Researcher: The target is large ribosomal subunit protein uL23 from Thermoprotei: MSSPIRRFVLTEKALMLAERENKITLIVDRSATKKTIKDEVERLYGVKVSYVNTMITPRGEKKAVVKLAPEHNAFDLLSRLGLL

The starting antibody Fv, numbered sequentially along its heavy (H:) and light (L:) chains, is: VH: QVQLVQSGAEVKKPGASVKVSCKASGYTFTRDVVHWVRQAPGQGLEWMGYIITYISLLKYNEKFKGKATMTSDTSASTAYMELSSLRSDDTAVYYCARLNLDTEDTEDYWGQGTTVTVSS VL: DIVMTQSPSTLSASVGDRVTITCKASQSVSGYLAWYQQKPGKAPKLLISDASTLQSGVPSRFSGSGSGTEFTLTISSLQPDDFATYFCQQKYSSPLTFGQGTKLEIK

In silico complex, binder last:
């Protein structure tokens, strides 16, 4: 069974959001909903999510910006996943 | 193959500064994370922090705030760590370790270490 | 800071022995633990990530297990090349602390 989460976005903008606003940036399935994304992030990574914003990129991919609850740190999460 | 080459051993007096360099060989330093780790003689490893080189975003272990300054020069494919106000207990081997964000490669690349000796 | 405590600090063993090294965290690190091998005068080498994931090129006699606060590194049949110092490191939260090390010596 595949997760709706496709990959993490690690561009300069995405990493600045992680540092300044405690947000991680993901590419997700086009069909994924904010609720599905929140639930999966919480289950897979053991964090609490405050909210999810989604948008469609010019390339037609669905991008999700996920605000972590204040008890969690986005950079620590990225480090745990071997992305930092 | 990627190799990290660090600057040579340094002998310093208390109160001096030292700047350790870490240069990638066989790969261009564009988007990466450089961790610094130290090891005092006969002691274990201590994580000092990391720098995300292309945005100059840093995380220091609080123990080393004010002691260590991490910088990078992308055009030279080189990361630096400067240690200020050296004391004898700063005597250690200092390692750089690198994660390449361009390829999302999970391989663990380490420099050979730089020995810094602080003696009066 | 999450304190990582290894045991034993020194372990004497013979070639062919099964050895086990334990790493205990002062609080849960979930599964975010790495094991490193270090030989004298050399940089550490990553053996195991995420508590149990063996790195490419690492012999299958190495294995890792555990979750939460207690983790083990096992070498099933010790070889001469395995005499080294071993460190665990938690990657759960900054600072990314190491255990104090376990020196594995030839008996």
């Amino acid at each position: 069974m595949s997760s709706p989460i496709r990959r993490f976005v690690l561009t300069e903008k995405a990493l600045m959001l992680a540092e300044r606003e405690n947000k991680i940036t993901l590419i997700v399935d086009r069909s994924a909903t904010k609720k599905t994304i929140k639930d999966e992030v919480e289950r897979l990574y053991g964090v609490k999510v405050s909210y999810v914003n989604t948008m469609i990129t010019p390339r037609g991919e669905k991008k999700a910006v996920v605000k972590l609850a204040p008890e969690h740190n986005a950079f620590d999460l990225l480090s745990r996943l071997g992305l930092l | 193959q990627v190799q990290l080459v660090q600057s040579g051993a340094e002998v310093k007096k208390p109160g001096a500064s030292v700047k350790v360099s870490c240069k990638a060989s066989g790969y261009t330093f564009t988007r990466d994370v450089v961790h610094w780790v130290r090891q005092a003689p006969g002691q274990g490893l201590e994580w000092m922090g990391y720098i995300i080189t292309y945005i100059s975003l840093l995380k220091y272990n609080e123990k080393f705030k004010g002691k260590a300054t991490m910088t990078s020069d992308t055009s030279a494919s080189t990361a630096y760590m400067e240690l200020s106000s050296l004391r004898s207990d700063d005597t250690a081997v200092y390692y750089c370790a690198r994660l390449n964000l361009d390829t999302e490669d999970t391989e663990d690349y380490w420099g050979q270490g730089t020995t810094v000796t602080v003696s009066s | 800071d999450i304190v990582m405590t290894q045991s034993p600090s020194t372990l004497s063993a013979s070639v062919g022995d099964r050895v086990t090294i334990t790493c205990k965290a002062s609080q849960s690190v979930s599964g975010y633990l790495a094991w490193y091998q270090q030989k004298p005068g050399k940089a550490p080498k990553l053996l195991i990530s995420d508590a149990s994931t063996l790195q490419s090129g690492v012999p299958s006699r190495f294995s890792g297990s555990g979750s939460g606060t207690e983790f083990t590194l096992t070498i099933s049949s010790l070889q001469p090349d395995d005499f080294a110092t071993y460190f665990c490191q938690q990657k759960y939260s900054s600072p990314l602390t190491f255990g104090q090390g376990t020196k594995l010596e030839i008996k």

Modeller: All structures and binding changes here are computed predictions, not laboratory measurements.

Researcher: The first step is L:L96R, in CDR-L3, where the leucine only grazes target Ser79. What happens?

Modeller: Predicted binding is improved, and this becomes the working design. L:Arg96 hydrogen-bonds to the backbones of target Ser79 and Leu84 and to the Ser79 side chain, while L:Ser94 loses a hydrogen bond to target Asp76. The long arginine probably reaches polar groups that leucine cannot engage.

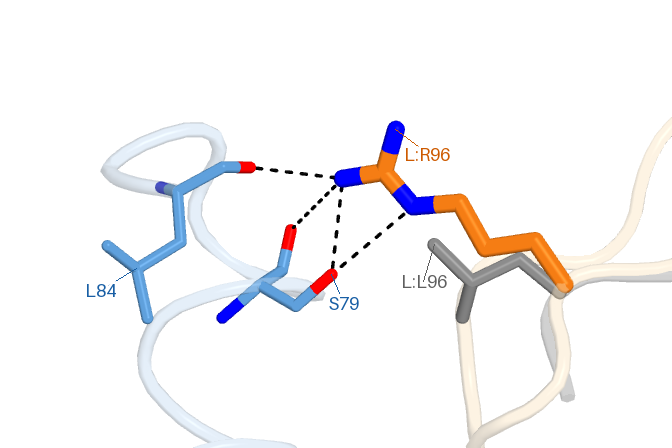
L:L96R is shown with target Ser79 and Leu84, with the old side chain gray, the new one orange and target residues blue. In every panel, a dashed line is a polar contact in that particular model; the text goes by what most predictions agree on, which may be fewer bonds.

Researcher: Next is H:V33Y + L:Y92Q. H:Val33 in CDR-H1 rests against target Leu84, while L:Tyr92 in CDR-L3 lies against target Arg80 and makes a backbone hydrogen bond to it.

Modeller: This is a far poorer predicted binder, with no reliable placement on the target. Tyrosine may crowd the valine's space, or glutamine may lack the surface to cover Arg80, but the two effects cannot be separated.

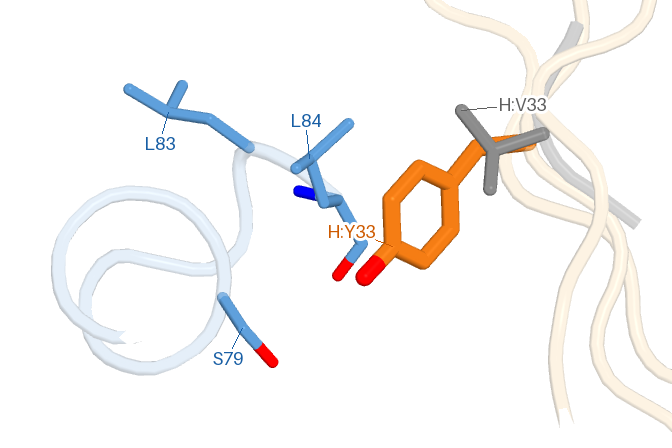
H:V33Y is overlaid on the earlier pose, with target Ser79, Leu83 and Leu84.

Researcher: What about H:H35F? This CDR-H1 histidine makes only marginal contact with target Leu84.

Modeller: Predicted binding is greatly reduced, and the bound arrangement becomes uncertain. So small a contact does not explain that. This position usually lies near the junction of the two antibody chains, where a larger ring without hydrogen-bonding groups may fit badly.

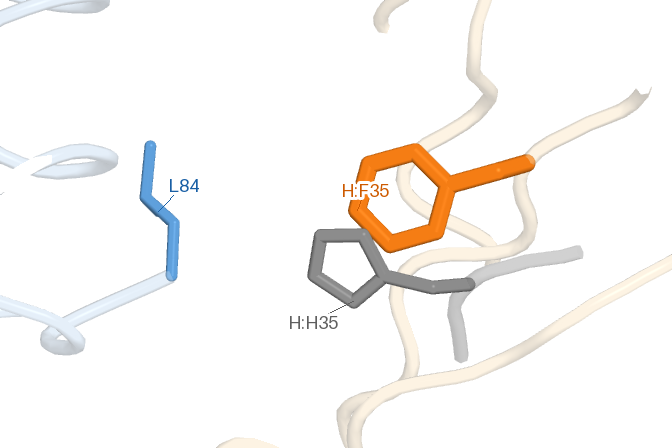
H:H35F is shown with target Leu84.

Researcher: In H:R31M + H:I55K, the CDR-H1 arginine currently brushes target Leu10 and Thr11, and the CDR-H2 isoleucine sits against target Glu12 and Leu15. How does the pair fare?

Modeller: It makes a much poorer predicted binder, and no dependable complex emerges. Losing arginine's polar end could matter, as could putting a charge beside the hydrophobic Leu15. Neither change can be singled out.

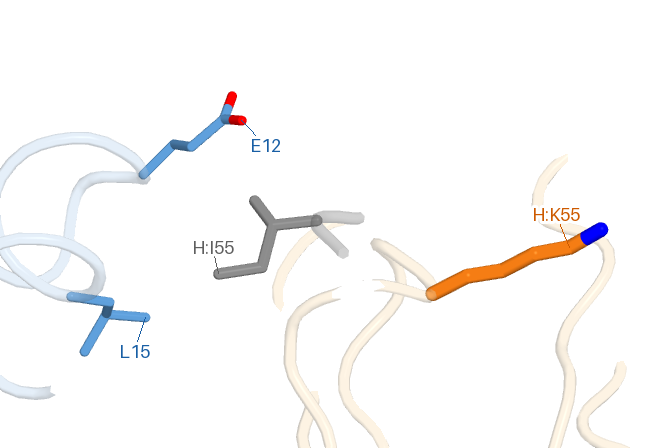
H:I55K is overlaid on the earlier pose, with target Glu12 and Leu15.

Researcher: Then comes H:Y54F + L:G31K. H:Tyr54 in CDR-H2 hydrogen-bonds to the backbone of target Leu10, and L:Gly31 in CDR-L1 has no consistent target contact.

Modeller: Predicted binding is greatly improved, and both changes join the working design. H:Phe54 gives up the hydrogen bond and settles against Glu12 and Leu15 on a target helix, while L:Lys31 finds no regular partner. Without its hydroxyl, the ring may suit that surface better, though an indirect contribution from the lysine remains possible.

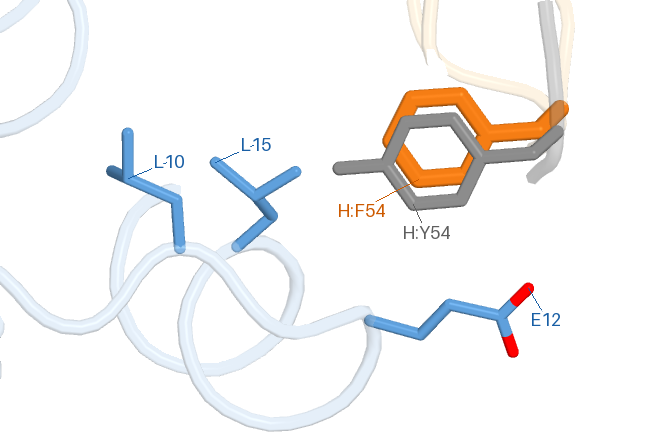
H:Y54F is shown with target Leu10, Glu12 and Leu15.

Researcher: In this working design, H:Arg31 hydrogen-bonds to the backbone of target Leu10. What does H:R31K do?

Modeller: It reduces predicted binding. The lysine only skims target Leu10 and Thr11, and the hydrogen bond is gone. Since the charge is retained, arginine's reach and broader hydrogen-bonding end probably make the difference at this target loop.

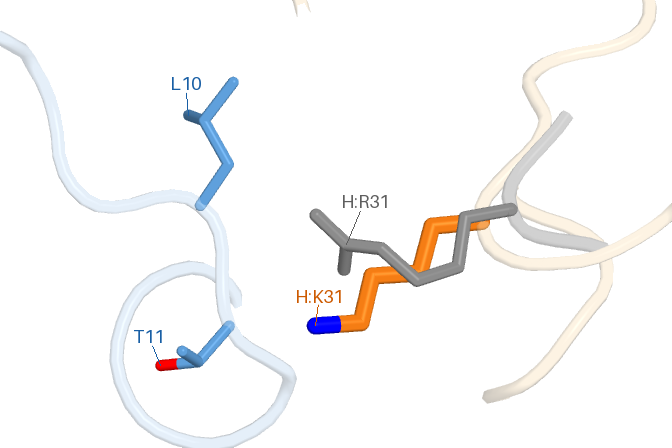
H:R31K is shown with target Leu10 and Thr11.

Researcher: And H:V33Y + H:I55V? The valine contacts target Leu84, and the isoleucine contacts target Glu12 and Leu15.

Modeller: The result is a far poorer predicted binder that cannot be placed with confidence. Both variants containing H:Tyr33 fare this way, which suggests crowding near Leu84. Each carries another change, however, and here the shorter H:Val55 may also cost some packing.

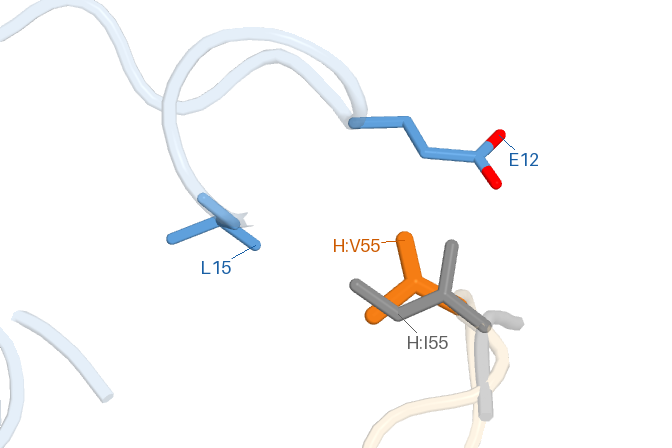
H:I55V is shown with target Glu12 and Leu15.

Researcher: The next step is H:R31K + H:D108I. The arginine bonds to the target Leu10 backbone, while H:Asp108 in CDR-H3 has no persistent target contact.

Modeller: Predicted binding is essentially unchanged, so the working design stays. Neither new residue holds a target contact, and L:Arg96 loses its bond to the target Ser79 backbone. Because H:R31K alone is unfavorable, H:D108I may compensate, but the contacts do not show how.

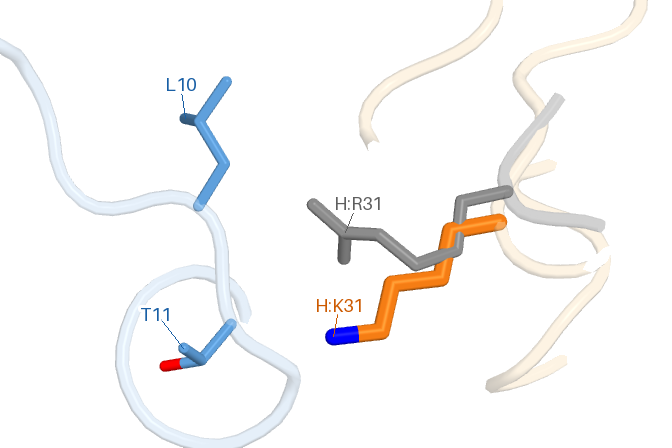
H:R31K, one of the paired changes, is shown with target Leu10 and Thr11.

Researcher: What about H:F54Y + L:Y32N? H:Phe54 lies against target Glu12 and Leu15, and L:Tyr32 in CDR-L1 covers target Arg80 and Leu81.

Modeller: Predicted binding is sharply reduced. H:Tyr54 returns to its hydrogen bond with the target Leu10 backbone. L:Asn32 touches Arg80 and bonds to its backbone, but misses Leu81. Elsewhere, H:Ile52 and L:Ser94 gain contacts, while L:Arg96 loses its bond to the target Ser79 backbone. The new hydrogen bonds apparently do not repay the lost ring packing, though each change's share is unknown.

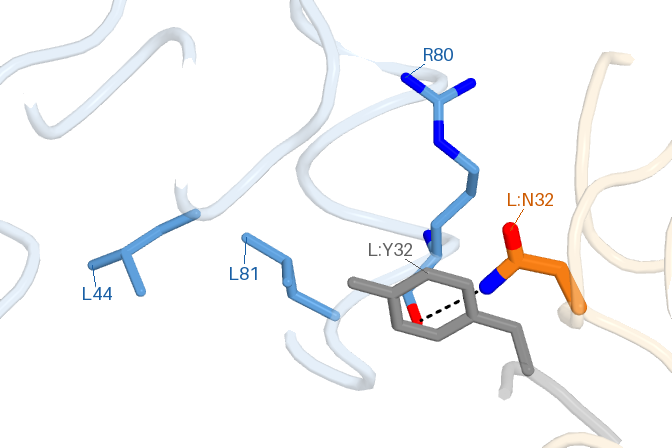
L:Y32N is shown with target Leu44, Arg80 and Leu81.

Researcher: L:K91S replaces a CDR-L3 lysine that only lightly touches target Ser79 and Arg80. What follows?

Modeller: It is a much poorer predicted binder, with no trustworthy bound structure. Direct contacts do not account for this. The long side chain may support the loop or its neighbours in a way that a small serine cannot.

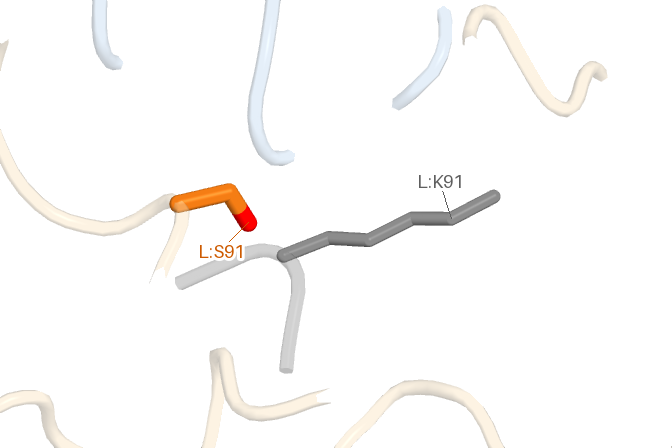
L:K91S is shown, with no target residue close enough to be drawn.

Researcher: And L:K91H, replacing the same lysine at the edge of target Ser79 and Arg80?

Modeller: Predicted binding is reduced, though less than with serine. L:His91 hydrogen-bonds to the Arg80 backbone, H:His35 and H:Leu101 gain bonds to the backbones of target Leu84 and Gly82, and H:Ile55 reaches target Met16. However, H:Arg31 loses its bond to target Leu10, and H:Ile52 and H:Leu99 both come off Leu84. Those losses seem to outweigh the gains.

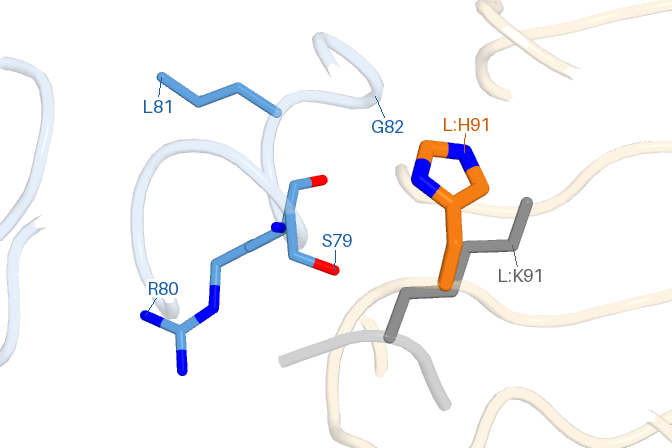
L:K91H is shown with target Ser79, Arg80, Leu81 and Gly82.

Researcher: Next, L:Y32A changes the tyrosine lying across target Arg80 and Leu81.

Modeller: That gives a poorer predicted binder. Alanine still meets Arg80 but not Leu81, and L:Tyr92 loses its backbone hydrogen bond to Arg80. H:Ile52 gains contact with target Leu15, and L:Ser94 a backbone bond to target Asp76. The ring's value is probably that it spans two neighbouring helix residues.

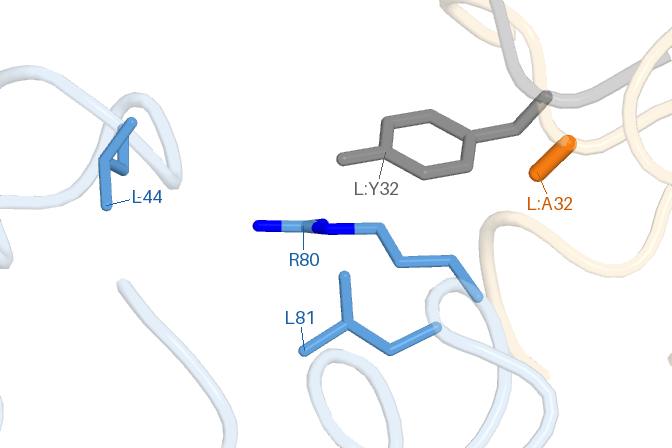
L:Y32A is shown with target Leu44, Arg80 and Leu81.

Researcher: How does L:R96I fare? The arginine hydrogen-bonds to target Ser79 and Leu84.

Modeller: Predicted binding is greatly reduced, and the antibody has no well-defined position on the target. Isoleucine, like the starting leucine, cannot make side-chain hydrogen bonds, which supports the idea that this site favors a long, positively charged donor.

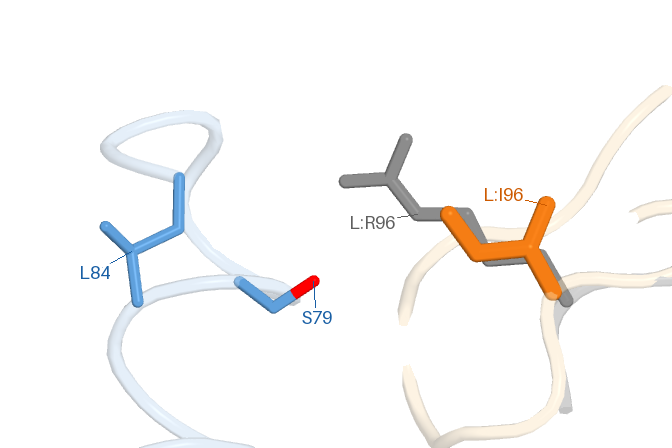
L:R96I is overlaid on the earlier pose, with target Ser79 and Leu84.

Researcher: H:I52L changes a CDR-H2 isoleucine that nestles against target Phe75 and Leu84. What is the result?

Modeller: The variant is a far poorer predicted binder. The leucine makes only glancing contact with target Leu15 and Leu84, and the antibody shifts on the target. The two side chains are alike in size and hydrophobicity, so the position of the branch probably decides the fit.

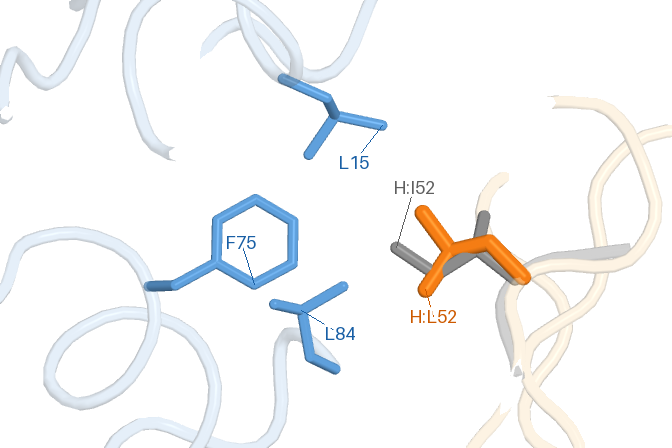
H:I52L is shown with target Leu15, Phe75 and Leu84.

Researcher: What about H:L58A? This CDR-H2 leucine has no consistent contact with the target.

Modeller: It is a better predicted binder and becomes the working design. The alanine has no regular target contact either, but neighbouring H:Lys59 now forms a salt bridge with target Glu19 and leans on target Phe75. The smaller side chain may let this stretch adjust and bring the lysine into reach.

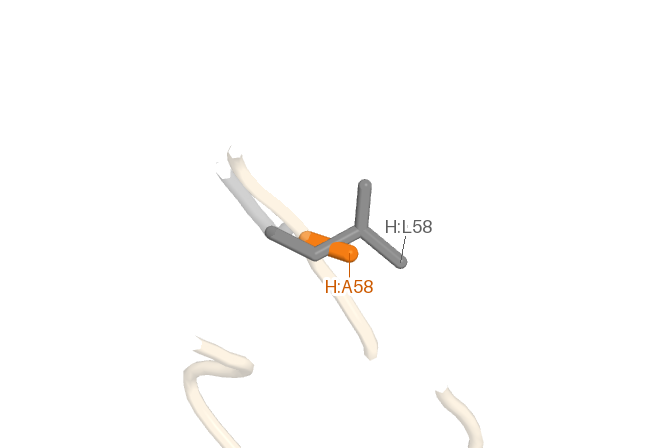
H:L58A is shown, with no target residue near enough to be drawn.

Researcher: On that background, what does H:R31K do? The arginine still bonds to the target Leu10 backbone.

Modeller: Predicted binding is reduced. The lysine keeps no stable target contact, although L:Ser94 gains a backbone hydrogen bond to target Asp76. As before, positive charge alone seems unable to replace arginine's bond.

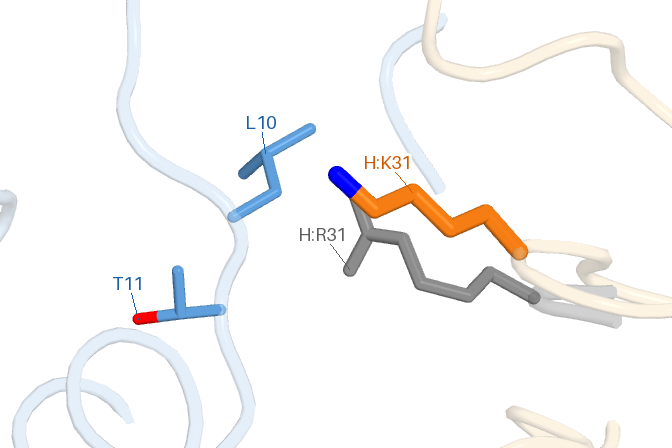
H:R31K is shown beside target Leu10 and Thr11.

Researcher: In H:L101H + L:Y92L, the CDR-H3 leucine touches target Leu10, and the tyrosine has its packing and backbone hydrogen bond with target Arg80. What happens?

Modeller: Predicted binding is greatly reduced, leaving no reliable complex to inspect. Histidine may be too polar beside Leu10, or leucine a poor substitute for a flat ring along Arg80. Both replacements of L:Tyr92 come paired with another change, so its own importance remains uncertain.

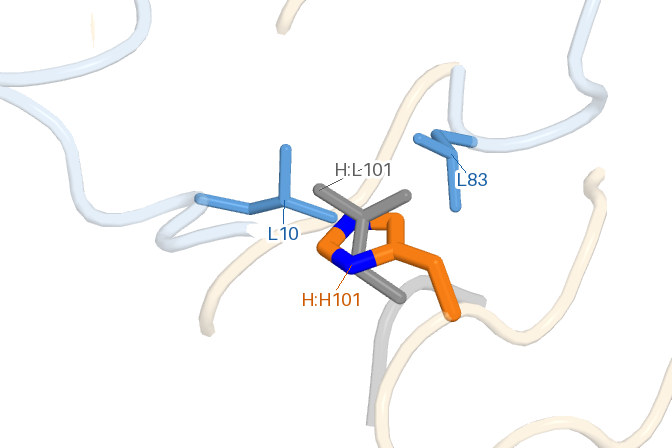
H:L101H is shown with target Leu10 and Leu83.

Researcher: Which design is best overall?

Modeller: The one carrying H:Y54F + H:L58A + L:G31K + L:L96R. It is a far better predicted binder than the start, with a confidently modelled interface. Its sequence is: VH: QVQLVQSGAEVKKPGASVKVSCKASGYTFTRDVVHWVRQAPGQGLEWMGYIITFISLAKYNEKFKGKATMTSDTSASTAYMELSSLRSDDTAVYYCARLNLDTEDTEDYWGQGTTVTVSS VL: DIVMTQSPSTLSASVGDRVTITCKASQSVSKYLAWYQQKPGKAPKLLISDASTLQSGVPSRFSGSGSGTEFTLTISSLQPDDFATYFCQQKYSSPRTFGQGTKLEIK

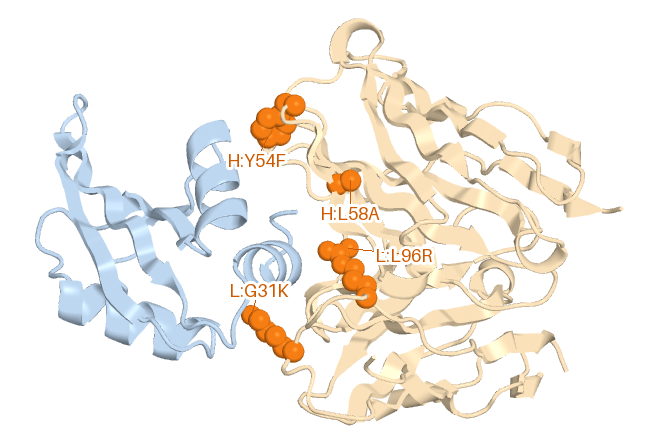
The whole final complex is shown with the target pale blue, the binder pale orange and side chains that differ from the start as orange spheres.

Researcher: What does this target want from a binder?

Modeller: The predictions favor a closely fitted hydrophobic surface over target Leu15, Phe75 and Leu84. H:Ile52 touches all three, and its branching appears important. H:Phe54 and H:Ile55 cover Leu15, H:Leu57 meets Phe75, and H:Val33, H:Tyr50 and H:Leu99 surround Leu84. H:Leu101 adds contact with target Leu10, while the aromatic L:Tyr32 and L:Tyr92 lie against target Arg80.

Around that surface, they favor long, basic side chains: L:Arg96 for target Ser79 and Leu84, H:Arg31 for the target Leu10 backbone, and H:Lys59, beside a small H:Ala58, for target Glu19.

They disfavor leucine at H:52, lysine alone at H:31, aliphatic residues at L:96 and removing the ring at L:32. Tyrosine at H:33 is suspect, though only from paired changes. H:His35 and L:Lys91 are best retained despite their faint contacts, and extra hydrogen bonds are not expected to help when they come at the expense of hydrophobic packing.